User: Which surface of Ligilactobacillus ruminis acylphosphatase does this 73-residue minibinder cover?

Target: MFDGIKKWFGQLSEPVQKEKAVLQKFSAKYQDCDKVRLHLIFYGKVQGVGFRYRSTMLANELGLTGWVKNLADGTVEMQVQGSTRAIDKLVEELSDNQFIKIDKIDDQKICINNSERKFEMAN

Starting binder: SAYRRRMLEELIEKARPLMKALGYSEEDYKKAIAFIESKGPQKLLALMVFVDILEDAYDAKMARRGLKGFKNQ

Computed backbone of the complex, before any changes:
Amino acid sequence: MFDGIKKWFGQLSEPVQKEKAVLQKFSAKYQDCDKVRLHLIFYGKVQGVGFRYRSTMLANELGLTGWVKNLADGTVEMQVQGSTRAIDKLVEELSDNQFIKIDKIDDQKICINNSERKFEMAN
Amino acid sequence: SAYRRRMLEELIEKARPLMKALGYSEEDYKKAIAFIESKGPQKLLALMVFVDILEDAYDAKMARRGLKGFKNQ
């Protein structure tokens, strides 16, 4: 049983070949702003690569609040709130990862949630 | 950071019950953890990927059981 796990895990940890991707700077799109809430959909190799765990750790380190969720269609949904610079840093750090490959991000500005205090996994 | 340490502890705590629910033995779990520890500075990243996949496998297993149980009602 473990020999199958070791082989499977080894295949899983293989670095992806990254192609040049156009990554959006939210500080440019929404002007450099101290507080915004964005609804994001991440496309690419974003499930089964530690995306939710890494984004949760990084978002909390950056003082961002919100949540992250795997969707059935293979995308990752996120609502993230904080400064546009911190959100840019989050995406930069997620992209600077040998297993995560972000091909596209759909974004929409949404209403602030003033009672939110942490970033967490919704699933 | 404190978030890094907390994340590491959370992932280790999740891995054992997920592996058990998927039918892996305690020995399989110990071997998996030892292999992850062998990754050195990449340990946390490897564990994030490992647990993420275990959760996906668990969710798929539960979805099949739920769909099968629903049809049998």

Reply: It covers the target's N-terminal helix, the loop around Gly48 to Gly50, the following helix from Arg52 to Glu61, and Phe99. All structures and binding outcomes here are computed, and none is measured. Each variant is compared with the template, the best design so far.

User: True or false: relative to the starting template, Asp52His would favor binding.

Reply: False; it is predicted to disfavor binding severely. Binder Asp52, in helix 3, hydrogen-bonds to the backbone of target Gly48, Val49 and Gly50 and forms a salt bridge with target Arg52. Histidine is bulkier and lacks the negative charge, so it probably fits this site poorly, though the variant cannot be placed reliably enough to tell.

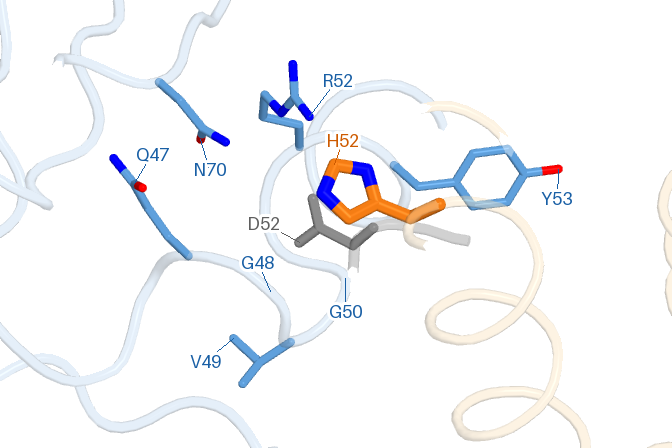
Asp52His by target Gly48, Val49, Gly50 and Arg52, with the old side chain gray, the new one orange and target residues blue. Here and below, any dashes link polar atoms that lie close in one sampled model; the text counts only contacts that most of the models share.

User: True or false: Asp52Glu changes binding very little.

Reply: False; predicted binding deteriorates. Glutamate keeps the loop hydrogen bonds and salt bridge and also reaches the backbone of target Arg52, but binder contacts with target Phe2 and Leu12 disappear. Accommodating the longer side chain may shift the binder. Asp52 stays.

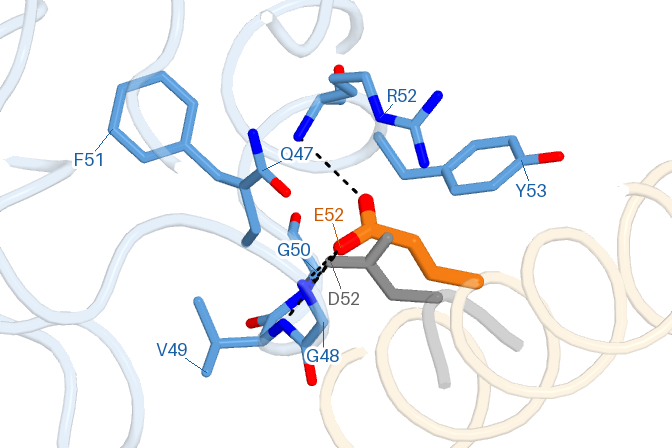
Asp52Glu with target Gly48, Val49, Gly50, Arg52 and Tyr53.

User: Would Ala57Glu be expected to raise or lower binding?

Reply: Raise it, most likely. Neither residue at this helix 3 position touches the target consistently, and binder Val49 loses contact with target Leu12, so the contacts don't explain the gain. Ala57Glu joins the template.

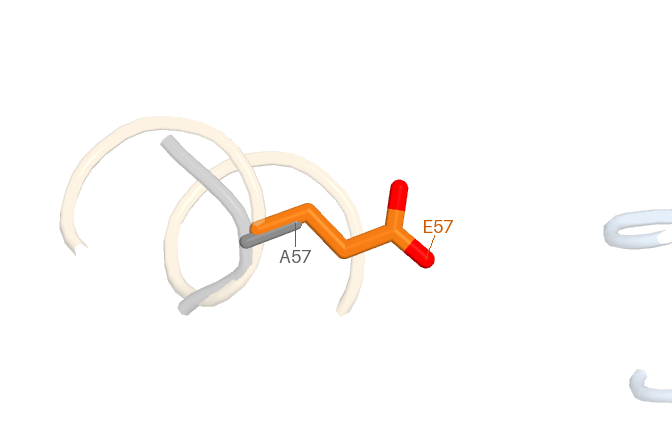
Ala57Glu, with no target residue near enough to show.

User: Is the Phe50Leu variant a stronger binder?

Reply: No, it is predicted to bind about as well. Binder Phe50, in helix 3, lies against target Ile5, Trp8 and Phe9, whereas the smaller leucine reaches only Trp8. New contacts elsewhere, including binder Met19 with target Ile5, may compensate. The template keeps Phe50.

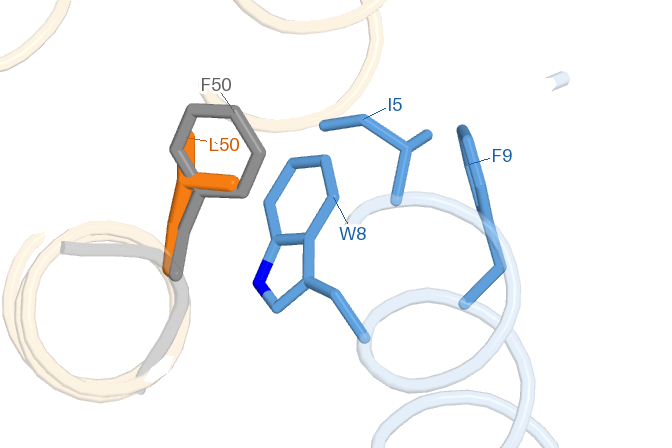
Phe50Leu with target Ile5, Trp8 and Phe9.

User: True or false: relative to the template, Lys39Arg would favor binding.

Reply: False; modelled binding is essentially unaffected. Binder Lys39, in helix 2, rests against target Leu12, while arginine keeps the charge but finds no lasting partner. That contact seems dispensable, and the change is not kept.

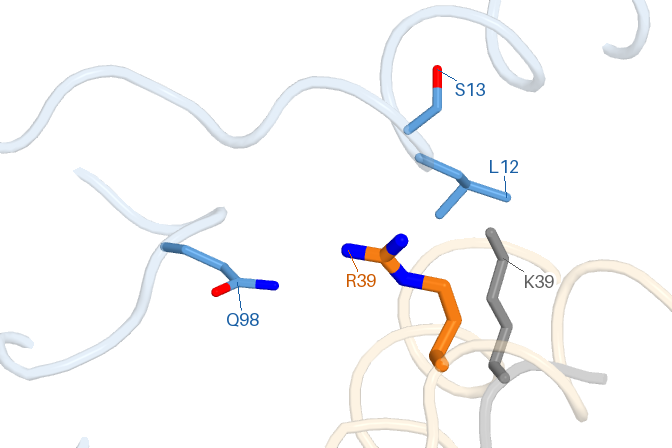
Lys39Arg near target Leu12, Ser13 and Gln98.

User: True or false: Tyr24His changes binding very little.

Reply: True, as predicted. In a binder loop, Tyr24 touches target Met1 and Ile5; histidine meets target Trp8 instead, as do binder Met19 and Ala32. This hydrophobic patch appears to accept several arrangements. Tyr24 remains.

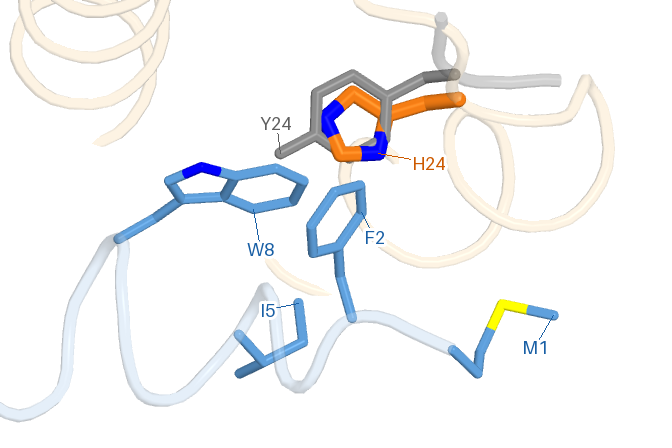
Tyr24His with target Met1, Phe2, Ile5 and Trp8.

User: Would Ala32Phe be expected to raise or lower binding?

Reply: Neither; predicted binding stays about level. At this helix 2 position, both alanine and the much larger ring contact target Phe2. A salt bridge appears between binder Asp56 and target Arg52, while binder Val49 loses target Trp8, with no evident net benefit. The template is unchanged.

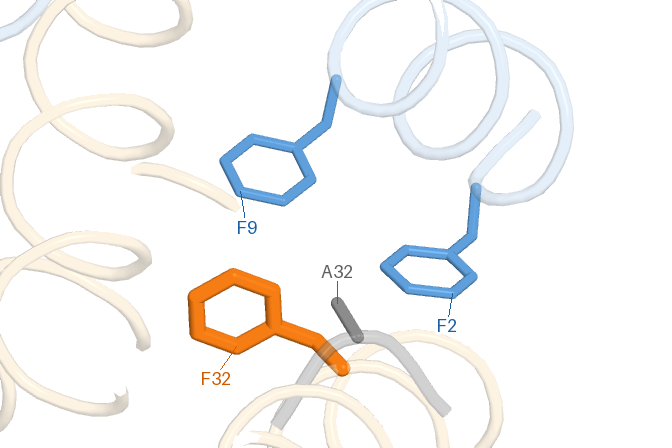
Ala32Phe beside target Phe2 and Phe9.

User: Is the Tyr3Glu variant a stronger binder?

Reply: No, its computed binding is similar. Binder Tyr3, in helix 1, lies against target Asn60 and Glu61, and glutamate does the same, suggesting that the aromatic ring is unnecessary. The change is not carried forward.

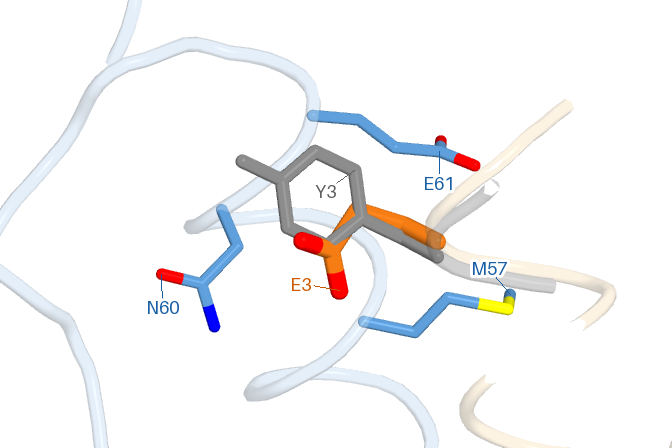
Tyr3Glu with target Met57, Asn60 and Glu61.

User: True or false: Leu44Pro would favor binding.

Reply: False; it is expected to disfavor binding greatly. Binder Leu44, in helix 3, makes a hydrophobic contact with target Met57 that proline fails to maintain. Proline also lacks a backbone amide hydrogen and can distort a helix, so either effect could contribute. Leu44 stays.

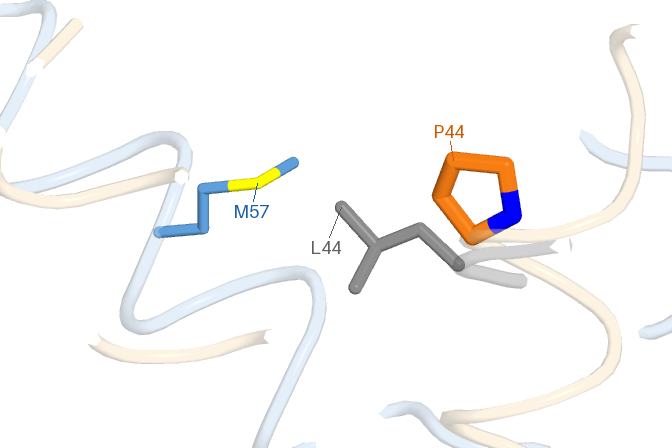
Leu44Pro beside target Met57.

User: True or false: compared with the template, Phe50Gln changes binding very little.

Reply: True, in the predictions. Glutamine retains the ring's contacts with target Trp8 and Phe9 and trades Ile5 for Leu12, while binder Leu54 also reaches Trp8. Together with the leucine variant, this suggests that position 50 needs no ring and even tolerates a polar group. The template still has Phe50.

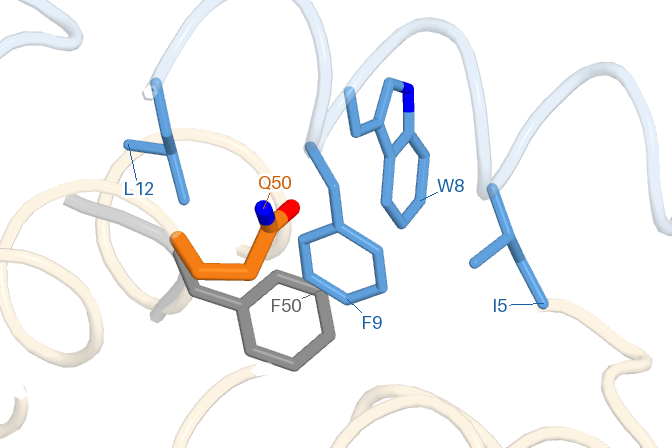
Phe50Gln with target Ile5, Trp8, Phe9 and Leu12.

User: Would Met7Asp be expected to raise or lower binding?

Reply: Lower it, most likely by a wide margin. Binder Met7, in helix 1, stretches across target Tyr53, Thr56 and Met57. Aspartate reaches only Met57, and nearby binder Ser1, Tyr3 and Arg4 lose contacts too. A short, charged side chain probably covers this surface poorly and is costly to remove from water. Met7 is retained.

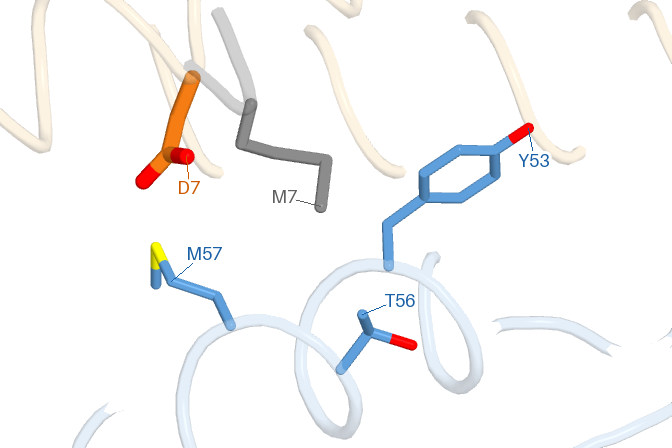
Met7Asp with target Tyr53, Thr56 and Met57.

User: Is the Leu44Gln variant a stronger binder?

Reply: No, it is predicted to be much weaker. Like proline, glutamine loses leucine's contact with target Met57. Since glutamine is comfortable in helices, lost hydrophobic packing is the likelier explanation for both results. The template keeps leucine.

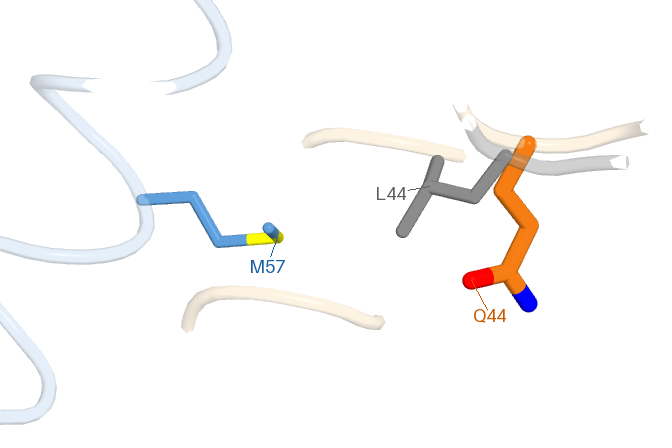
Leu44Gln beside target Met57.

User: True or false: Asp28Glu would favor binding.

Reply: False; binding is expected to stay much the same. Binder Asp28, in helix 2, touches target Phe2, whereas glutamate has no persistent contact. An acid against an aromatic ring probably contributes little to begin with. Asp28 remains.

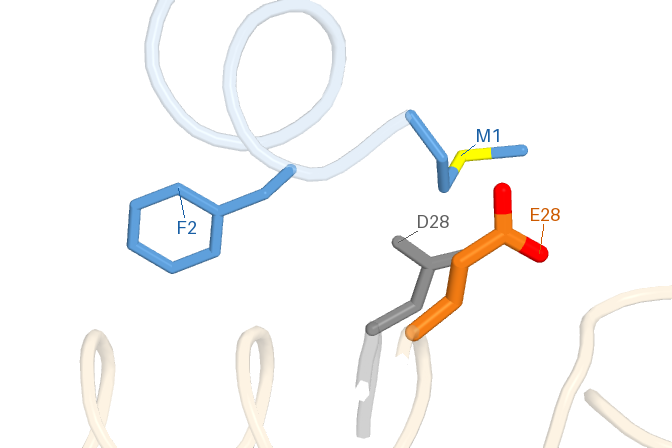
Asp28Glu near target Met1 and Phe2.

User: True or false: Met48Asp changes binding very little.

Reply: False; modelled binding deteriorates sharply. Binder Met48, in helix 3, nestles against target Tyr53, Arg54 and Met57. The variant has no dependable placement, so its contacts are unknown, but aspartate plausibly cannot replace a long nonpolar side chain here. Met48 stays.

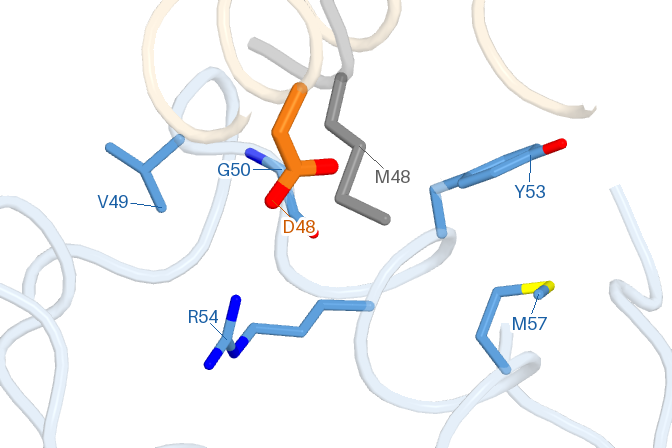
Met48Asp with target Tyr53, Arg54 and Met57.

User: Would Asp56Gln be expected to raise or lower binding?

Reply: Raise it, according to the prediction. Binder Asp56, in helix 3, only grazes target Gly48, Arg52 and Asn70. Glutamine lies against target Gln47 and hydrogen-bonds to it. Its longer reach and its amide, which both donates and accepts hydrogen bonds, probably account for the gain. Asp56Gln enters the template.

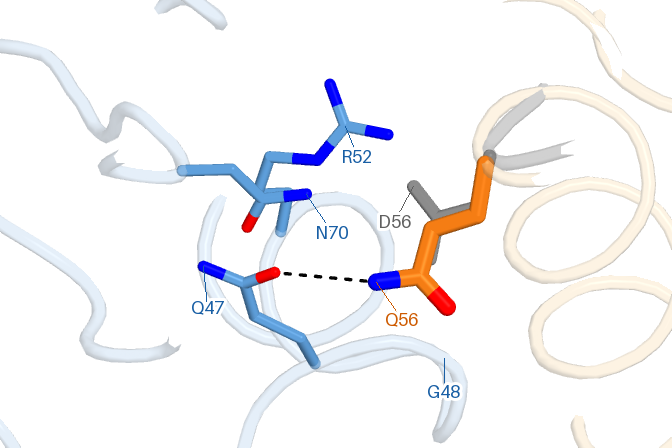
Asp56Gln with target Gln47, Gly48, Arg52 and Asn70.

User: Is the Gln42Tyr variant a stronger binder?

Reply: No, it is expected to bind about equally well. Binder Gln42, in helix 3, just brushes target Gln98, and tyrosine establishes no regular contact. Binder Arg4 loses its salt bridge to target Glu61, and binder Tyr24 and Asp28 leave target Phe2, apparently at little cost. The change is not kept.

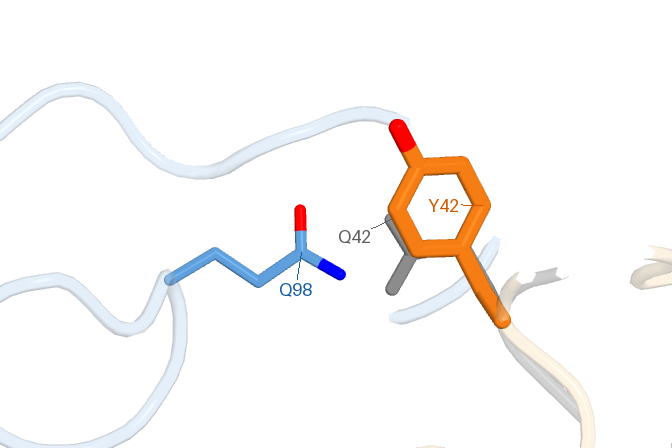
Gln42Tyr near target Gln98.

User: Which design is best overall?

Reply: The template carrying Ala57Glu and Asp56Gln. It is predicted to bind better than the starting design, and its interface is modelled with confidence.

Final binder: SAYRRRMLEELIEKARPLMKALGYSEEDYKKAIAFIESKGPQKLLALMVFVDILEQEYDAKMARRGLKGFKNQ

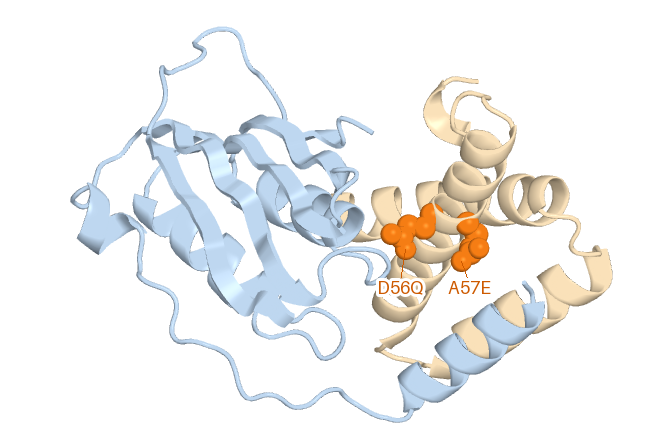
The final complex, with the target pale blue, the binder pale orange, and the Asp56Gln and Ala57Glu side chains as orange spheres.

User: What does this target want from a binder?

Reply: The predictions favor hydrophobic side chains around target Tyr53 and Met57, supplied by binder Met7, Leu44 and Met48. They also favor a short acid at binder position 52, engaging the target's Gly48 to Gly50 backbone and Arg52. Glutamine is preferred to aspartate at binder position 56, where it reaches target Gln47, and glutamate to alanine at 57, for unclear reasons.

Binder positions facing the target's N-terminal helix tolerate the changes tried without a predicted gain, as do positions 3 and 42. The predictions argue against aspartate at binder positions 7 and 48, proline or glutamine at 44, and histidine or even glutamate at 52.